User: The target is a Chryseobacterium nuclease of the HNH/ENDO VII superfamily with a conserved AHH motif, or possibly one domain of it.

Target sequence: MAKEFEQAHHLIPIELITNQKVGEFIRKAINGGFEFNGKINAKWLKQFSSKFEHLKDGVHASHPQYTNRVVDFIENTVKTELGKSLSQVSKQEAKEVLEIVSQSLDEIITVNKNMKINDIIF

Starting 84-residue minibinder: QDDELLEQLEEERSELQDFLHSVFHDVFRARRRERASAASSSSARAAELARAYRIARAKFRKAVRLFFRLNEVLRELREELAHQ

Computed backbone of the complex, before any changes:
Amino acid sequence: MAKEFEQAHHLIPIELITNQKVGEFIRKAINGGFEFNGKINAKWLKQFSSKFEHLKDGVHASHPQYTNRVVDFIENTVKTELGKSLSQVSKQEAKEVLEIVSQSLDEIITVNKNMKINDIIF
Amino acid sequence: QDDELLEQLEEERSELQDFLHSVFHDVFRARRRERASAASSSSARAAELARAYRIARAKFRKAVRLFFRLNEVLRELREELAHQ
């Protein structure tokens, strides 16, 4: 039995790693040091360190509107703040973008704690 | 008349969403300044930029709360107008 039974919810969802719009950008950020499975991209009520093997086996977009809003948030951040296309951004810049986006998503979800994440507008 | 009111409220929501994103961008810039100073600046300067980042994040949290409350108000108004 794993140490924890609770699942960490990925703030930037795992399905985005293969997303056609932002997947390459996210993989670039991971290559630049973004801890996709680390605390910076996790949200729990209690514990960290759960295994993510079930996420590999078929995490579907149970929150497709949230996922699409995260895509838009990433794209708009890069365009507005860096003035570049996603492909022009360095690995280190991509890491910084995702770290700040993850932190902001954490705060957004915390403020809206009584809502399903798919219903949260941002 | 009701349609105009709903359109006006949706425009105000859009403006507040733009404001929320603007405050997020302030957080983004403050974080980048803070990280840059940790690599190359005096400890006093680094501390000031860390404080500025914390202040920007606090403003972002408040903007998120305001936006949430506005969306609740708009939802209630739409329901009231549909009831009329």

What is the site like?

Advisor: It is a mostly helical surface with a hydrophobic patch, including Phe73, Val97, Ile100 and Ile108. It also offers polar Asn76, Thr77 and Ser104, several glutamates, and a loop ending in Ile121 and Phe122. The binder lays two helices against it. All structures here are predicted, and the binding outcomes are computed from them, not measured.

User: In the binder's first helix, Phe24 packs against target Phe73, Thr77, Ile100 and Ser104, while Arg35 pairs with target Glu99 near Lys95. Explain what Phe24→Tyr/Arg35→Leu does to binding.

Advisor: It greatly impairs predicted binding relative to the parent, meaning the best design so far. No reliable complex emerges. The added hydroxyl may fit the patch poorly, but this step cannot separate the mutations.

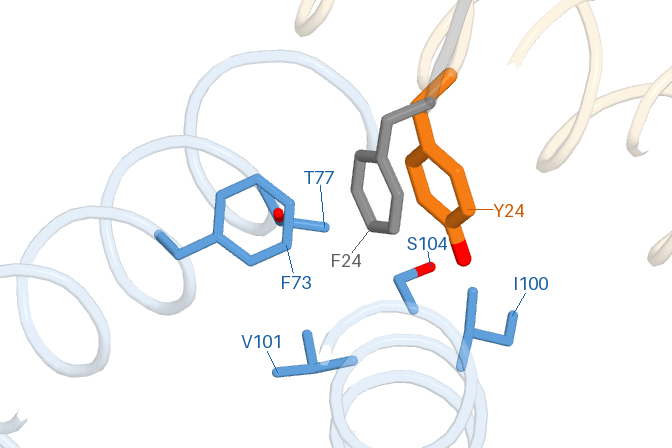
Phe24→Tyr overlaid on the parent's pose, with the old side chain gray, the new one orange, and target Phe73, Thr77, Ile100, Val101 and Ser104 blue. These views use one predicted model apiece and draw its polar contacts as dashes; some don't hold up in repeat predictions, and the text doesn't count them.

User: Binder Phe28 contacts target Thr77, Glu81, Leu82, Val97 and Ile100; Phe68, in the binder's second helix, contacts target Asn112 and Met115. Does Phe28→Ala/Arg35→Ser/Phe68→Met leave affinity intact?

Advisor: No, predicted affinity drops sharply, and the binder's placement becomes uncertain. Losing the well-packed Phe28 ring is one plausible cause.

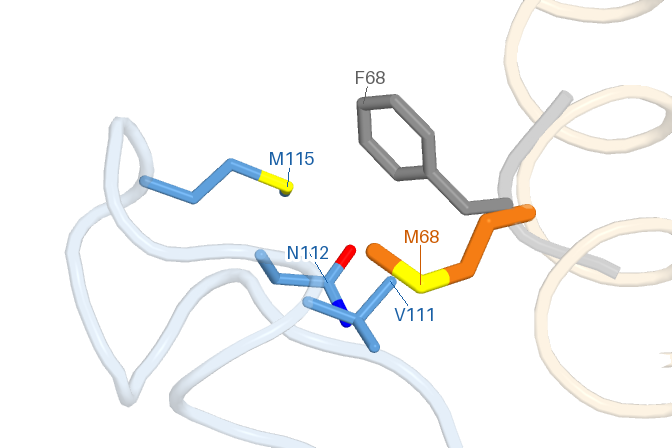
Phe68→Met overlaid on the parent's pose, beside target Val111, Asn112 and Met115.

User: Binder Arg32 forms salt bridges with target Glu93 and Glu96, Tyr53 grazes target Gln103, and Arg61 pairs with target Glu107. What's the likely effect of Arg32→Gln/Tyr53→Arg/Arg61→Met?

Advisor: Likely a large loss in binding, with no dependable pose. The glutamates probably miss their positive partners.

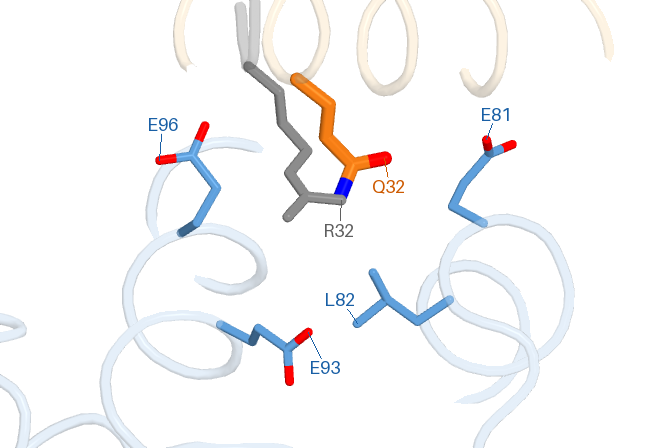
Arg32→Gln near target Glu93 and Glu96.

User: Binder Gln17 hydrogen-bonds to the backbone of target Phe122, while binder Ala63 has no steady contact. Claim: Gln17→Ala/Phe28→Val/Ala63→Val and the parent bind about equally. True or false?

Advisor: False; the variant is predicted to bind far worse and cannot be placed reliably. Valine may be too short to replace Phe28, and alanine cannot supply Gln17's hydrogen bond.

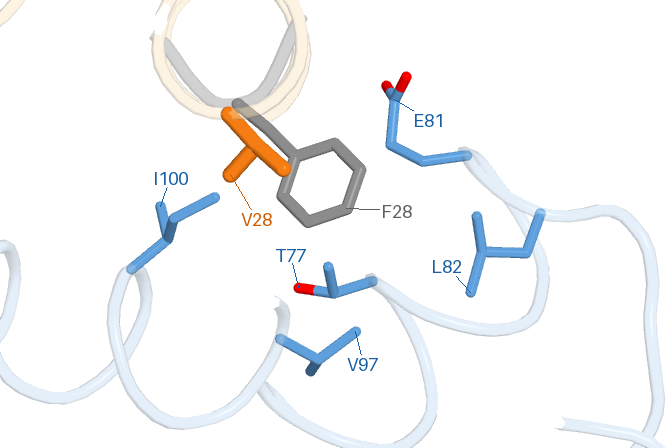
Phe28→Val overlaid on the parent's pose, near target Leu82, Val97 and Ile100.

User: Is Arg35→Trp alone, replacing the partner of target Glu99, an upgrade?

Advisor: No, it's a steep predicted downgrade, without a settled pose. A bulky ring may not suit this charged patch.

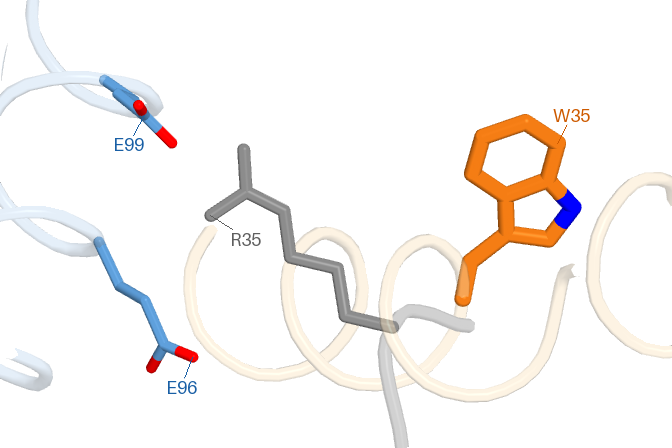
Arg35→Trp overlaid on the parent's pose, beside target Glu96 and Glu99.

User: Binder Arg61 both packs and pairs with target Glu107. True or false: Arg61→His strengthens binding.

Advisor: False; predicted binding gets weaker, and the docking is uncertain. Shorter and mostly neutral, histidine probably cannot keep the salt bridge.

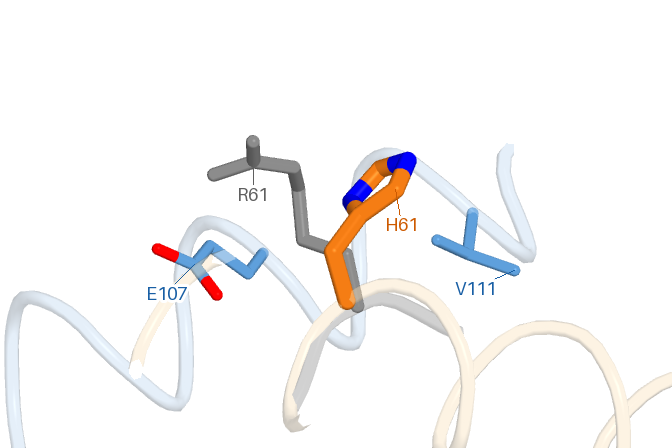
Arg61→His near target Glu107 and Val111.

User: Binder Val64 rests against target Ile108 and Val111. Explain what Gln17→Arg/Phe28→Val/Val64→Ala does.

Advisor: It severely impairs modelled binding, leaving no trustworthy complex. Shrinking hydrophobic side chains on both helices may loosen the fit. The starting design remains the parent.

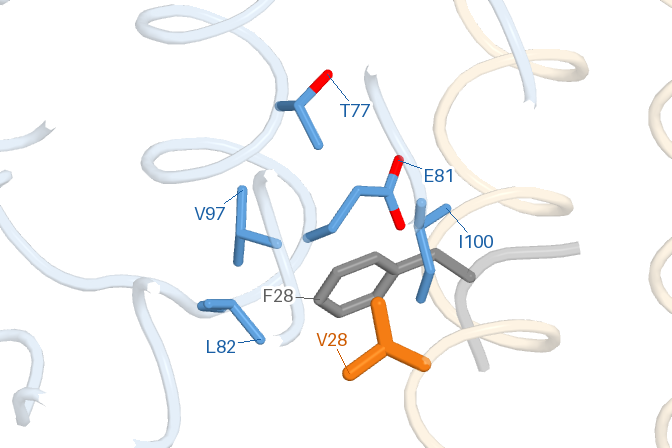
Phe28→Val among target Thr77, Glu81, Leu82, Val97 and Ile100.

User: Binder Phe67 leans on target Ile121. Does Phe67→Asn leave affinity intact?

Advisor: No, predicted affinity actually increases, making this the new parent. Asn67 hydrogen-bonds to Ile121's backbone, suggesting that this loop suits a small polar partner. Elsewhere, binder His21 gains packing against target Phe73 and Phe122, and Phe24 against target Val101, though His25 loses its hydrogen bond to target Glu81.

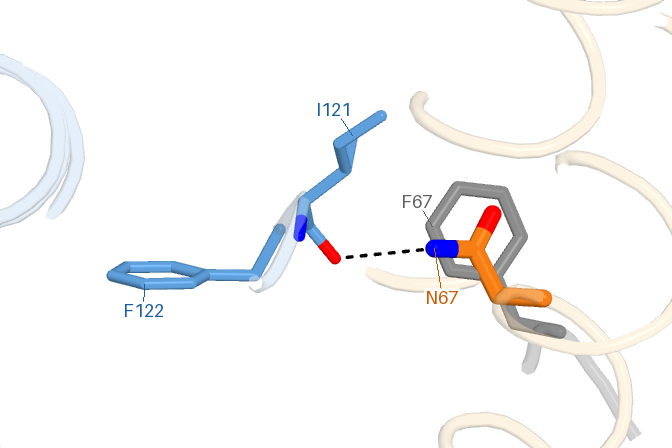
Phe67→Asn beside target Ile121 and Phe122.

User: Binder Arg57 pairs with target Glu107, and Phe68 still contacts target Asn112 and Met115. What's the likely effect of Arg57→Glu/Phe68→Trp?

Advisor: Likely a heavy loss, with the binding mode unresolved. Glutamate could repel Glu107, and tryptophan could crowd its neighbours.

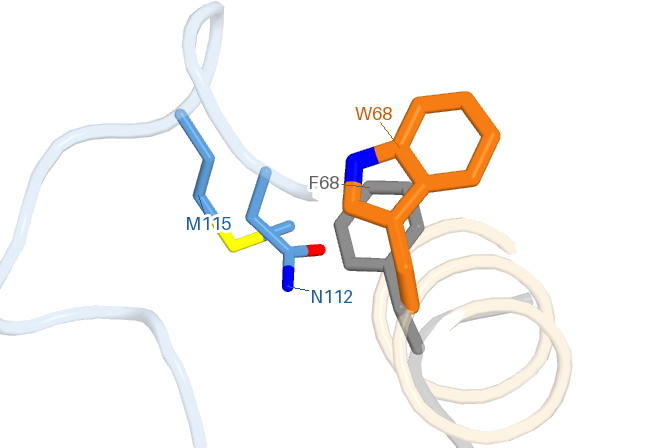
Phe68→Trp near target Asn112 and Met115.

User: Binder His21 now sits against target Phe73 and Phe122. Claim: His21→Gln and the parent bind about equally. True or false?

Advisor: False; the variant is predicted to bind worse. Gln21 only brushes target Phe73 and Asn76. Histidine's flat ring probably fits these aromatic surroundings better.

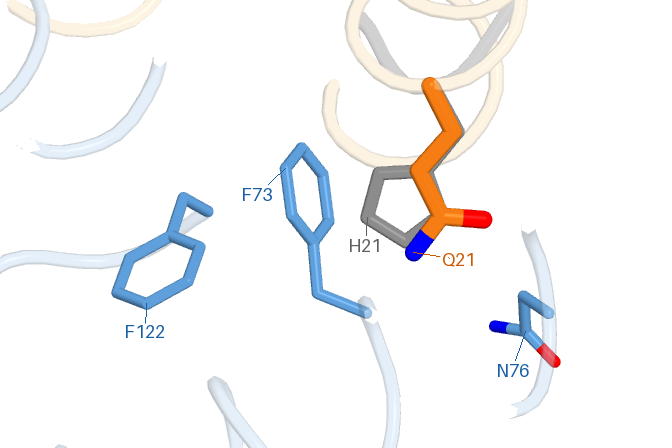
His21→Gln near target Phe73, Asn76 and Phe122.

User: Binder Phe24 contacts target Phe73, Thr77, Ile100, Val101 and Ser104. Is Phe24→His an upgrade?

Advisor: No, it's a predicted downgrade. His24 hydrogen-bonds to Thr77 and Ser104, and binder His25 to target Asn76, but packing against Val101 disappears. Here the new bonds apparently do not repay the lost hydrophobic contact.

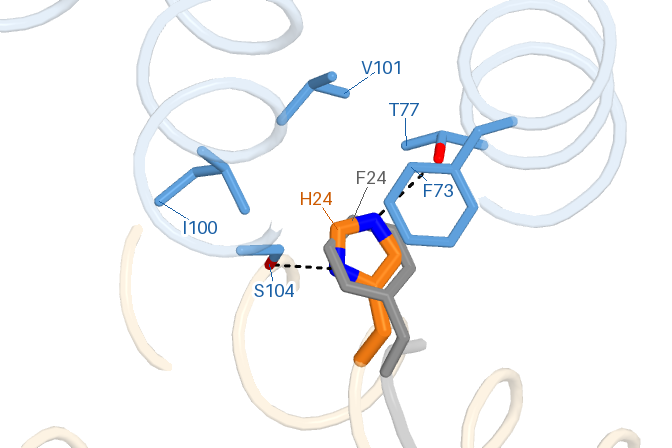
Phe24→His among target Phe73, Thr77, Ile100, Val101 and Ser104.

User: True or false: Phe24→Ile/Asn67→Pro, changing that same ring and the partner of target Ile121's backbone, strengthens binding.

Advisor: False; computed binding gets much weaker, with no credible pose. Proline cannot donate the hydrogen bond and may distort the helix, while isoleucine may fill the ring's space poorly.

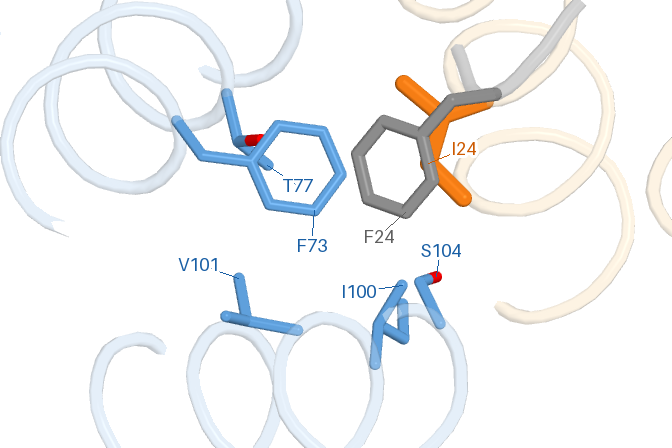
Phe24→Ile near target Phe73, Ile100 and Val101.

User: Binder Arg35 now pairs with target Glu96 and Glu99, and Arg65 lies against target Val111. Explain what Arg35→Leu/Arg65→Val does.

Advisor: It leaves predicted binding about unchanged, so the parent stays. Leu35 packs against Glu96, and Val65 keeps the Val111 contact. Arg35's salt bridges thus seem dispensable, which points to Tyr24 as the first step's problem, although that parent differed.

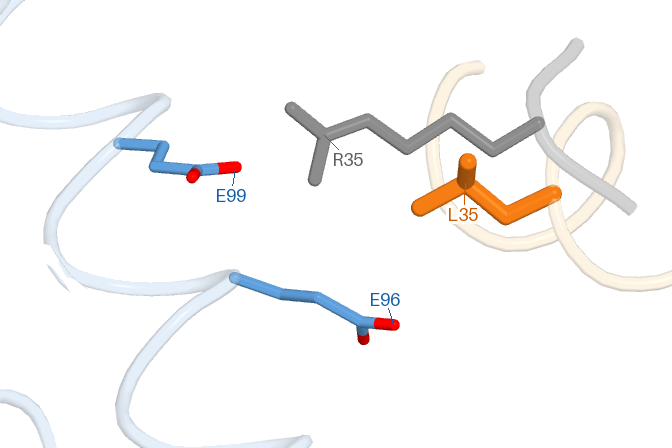
Arg35→Leu beside target Glu96 and Glu99.

User: Binder Arg13 scarcely reaches target Ile121, while Phe68 meets target Asn112 and Met115. Does Arg13→Gln/Phe68→Leu leave affinity intact?

Advisor: No, predicted affinity rises, and both mutations carry forward. Binder Gln13 and Gln17 now pack against Ile121, while Leu68 retains only Asn112. A closer fit to the loop may help, but neither mutation can take sole credit.

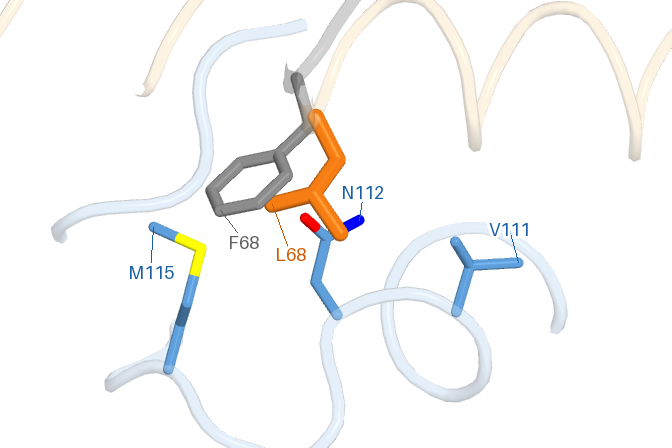
Phe68→Leu near target Val111, Asn112 and Met115.

User: Binder Arg35 still pairs with target Glu96 and Glu99; binder Arg75 has no steady contact. What's the likely effect of Arg35→Tyr/Arg75→Tyr?

Advisor: Likely a major loss, with no reliable placement. Together with the tryptophan result, this suggests position 35 dislikes aromatic rings, though Tyr75 could contribute.

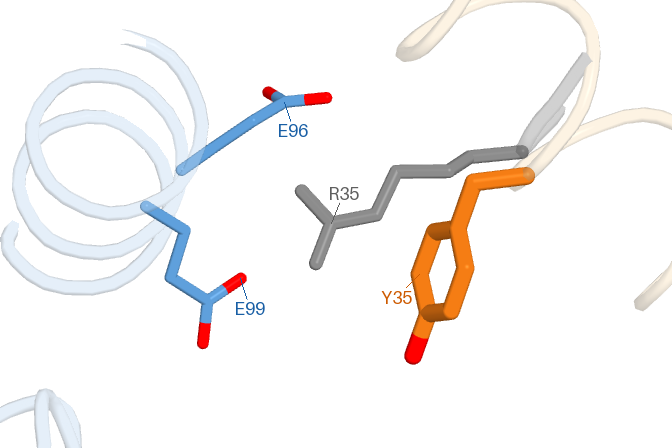
Arg35→Tyr overlaid on the parent's pose, beside target Glu96 and Glu99.

User: Binder His21 contacts target Phe73 and Phe122, and Leu68 contacts target Asn112. Claim: His21→Gln/Leu68→Ala and the parent bind about equally. True or false?

Advisor: False; modelled binding is worse. Gln21 keeps Phe73 but loses Phe122, and Ala68 only skims target Val111 and Asn112. Since Gln21 hurt on its own, it probably contributes here.

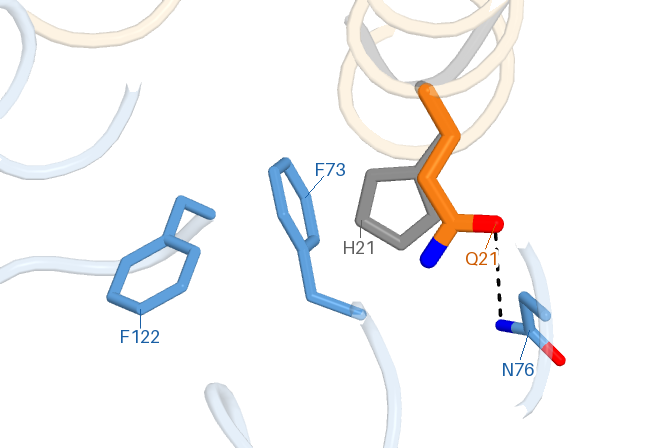
His21→Gln beside target Phe73, Asn76 and Phe122.

User: Binder Ala39 makes no lasting target contact. Is His21→Gln/Ala39→Arg an upgrade?

Advisor: No, it's a large predicted downgrade. Gln21 again holds only target Phe73, binder Gln13 loses target Ile121, and Arg39 finds no steady partner. These contacts don't explain the size of the drop.

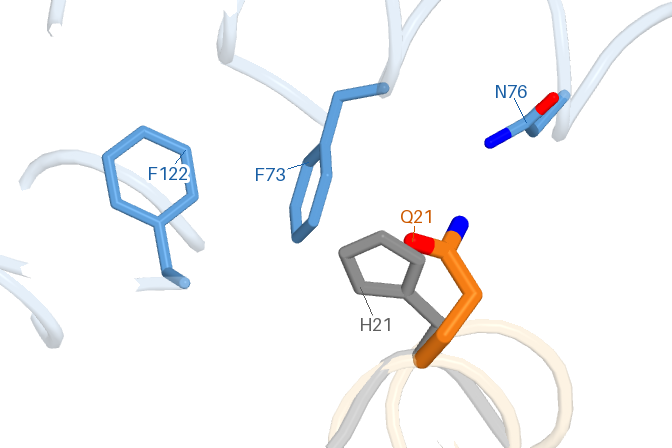
His21→Gln with target Phe73, Asn76 and Phe122.

User: Binder Phe24 occupies the hydrophobic patch, His25 rests on target Thr80 and Glu81, and Leu68 on target Asn112. True or false: Phe24→His/His25→Asn/Leu68→Ala strengthens binding.

Advisor: True, predicted binding improves, and this becomes the parent. His24 hydrogen-bonds to target Thr77 and Ser104, this time keeping Val101 as well as Phe73 and Ile100. Asn25 retains the old packing and hydrogen-bonds to target Asn76, while Ala68 makes only glancing contact. His24 lost on its own, so its smaller neighbour may help it settle, but no variant isolates Asn25.

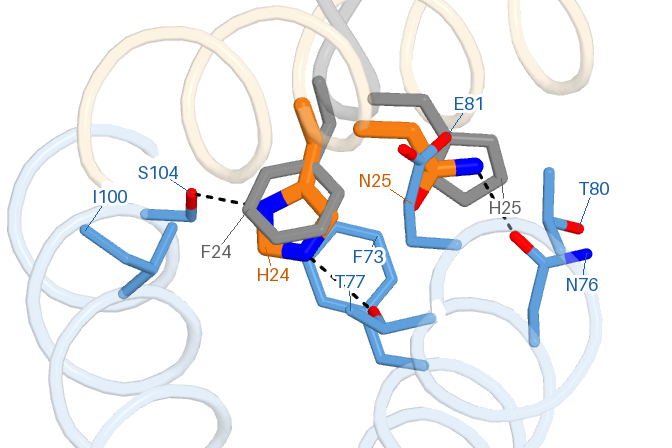
Phe24→His/His25→Asn near target Phe73, Asn76, Thr77, Thr80 and Ser104.

User: Binder Leu49 has no steady target contact. Explain what Leu49→Ala does.

Advisor: It leaves predicted binding essentially unchanged, and the parent stays. Ala49 also has no steady partner, which probably explains the tolerance.

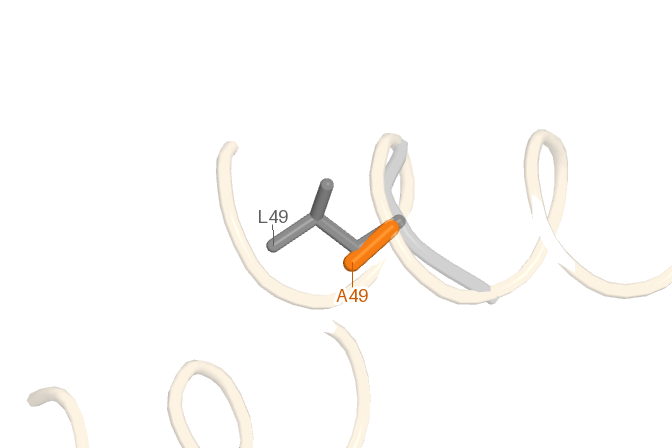
Leu49→Ala, with no target residue close enough to draw.

User: Which design is best overall, and what does this target want?

Advisor: The best carries Arg13→Gln/Phe24→His/His25→Asn/Phe67→Asn/Phe68→Ala and is predicted to bind far better than the start, with a confidently modelled interface.

Its sequence: QDDELLEQLEEEQSELQDFLHSVHNDVFRARRRERASAASSSSARAAELARAYRIARAKFRKAVRLNARLNEVLRELREELAHQ

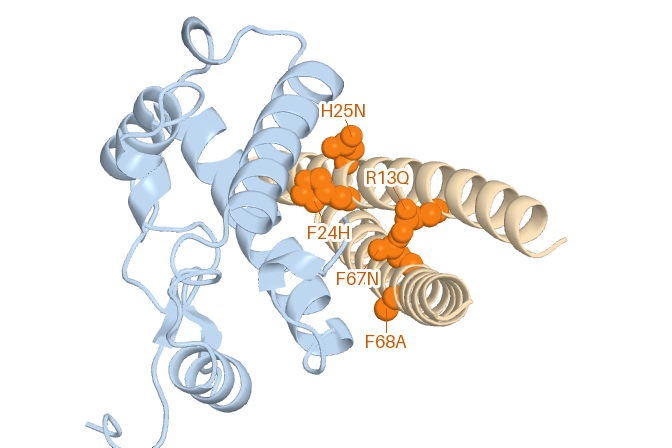
The whole final complex, with the target pale blue, the binder pale orange, and side chains that differ from the start as orange spheres.

The predictions favor a hydrophobic centre, with binder Phe28 against target Leu82, Val97 and Ile100, and binder Phe60 and Val64 around target Ile108. That evidence is indirect: Phe28 and Val64 change only alongside other mutations, and Phe60 is untested.

Around that centre, they favor binder His21 against target Phe73 and well-placed hydrogen bonds: Asn67 to the backbone of target Ile121, and His24 together with Asn25 to target Thr77, Ser104 and Asn76. Binder Gln13 and Gln17 line the target's loop, while binder Arg29, Arg32 and Arg57 meet its glutamates. Position 68 need not be large.

On the binder, the predictions argue against glutamine at 21, histidine at 61, aromatic rings at 35, and His24 alone. Combined mutations also caution against shrinking Phe28, tyrosine or isoleucine at 24, negative charge at 57, and proline at 67.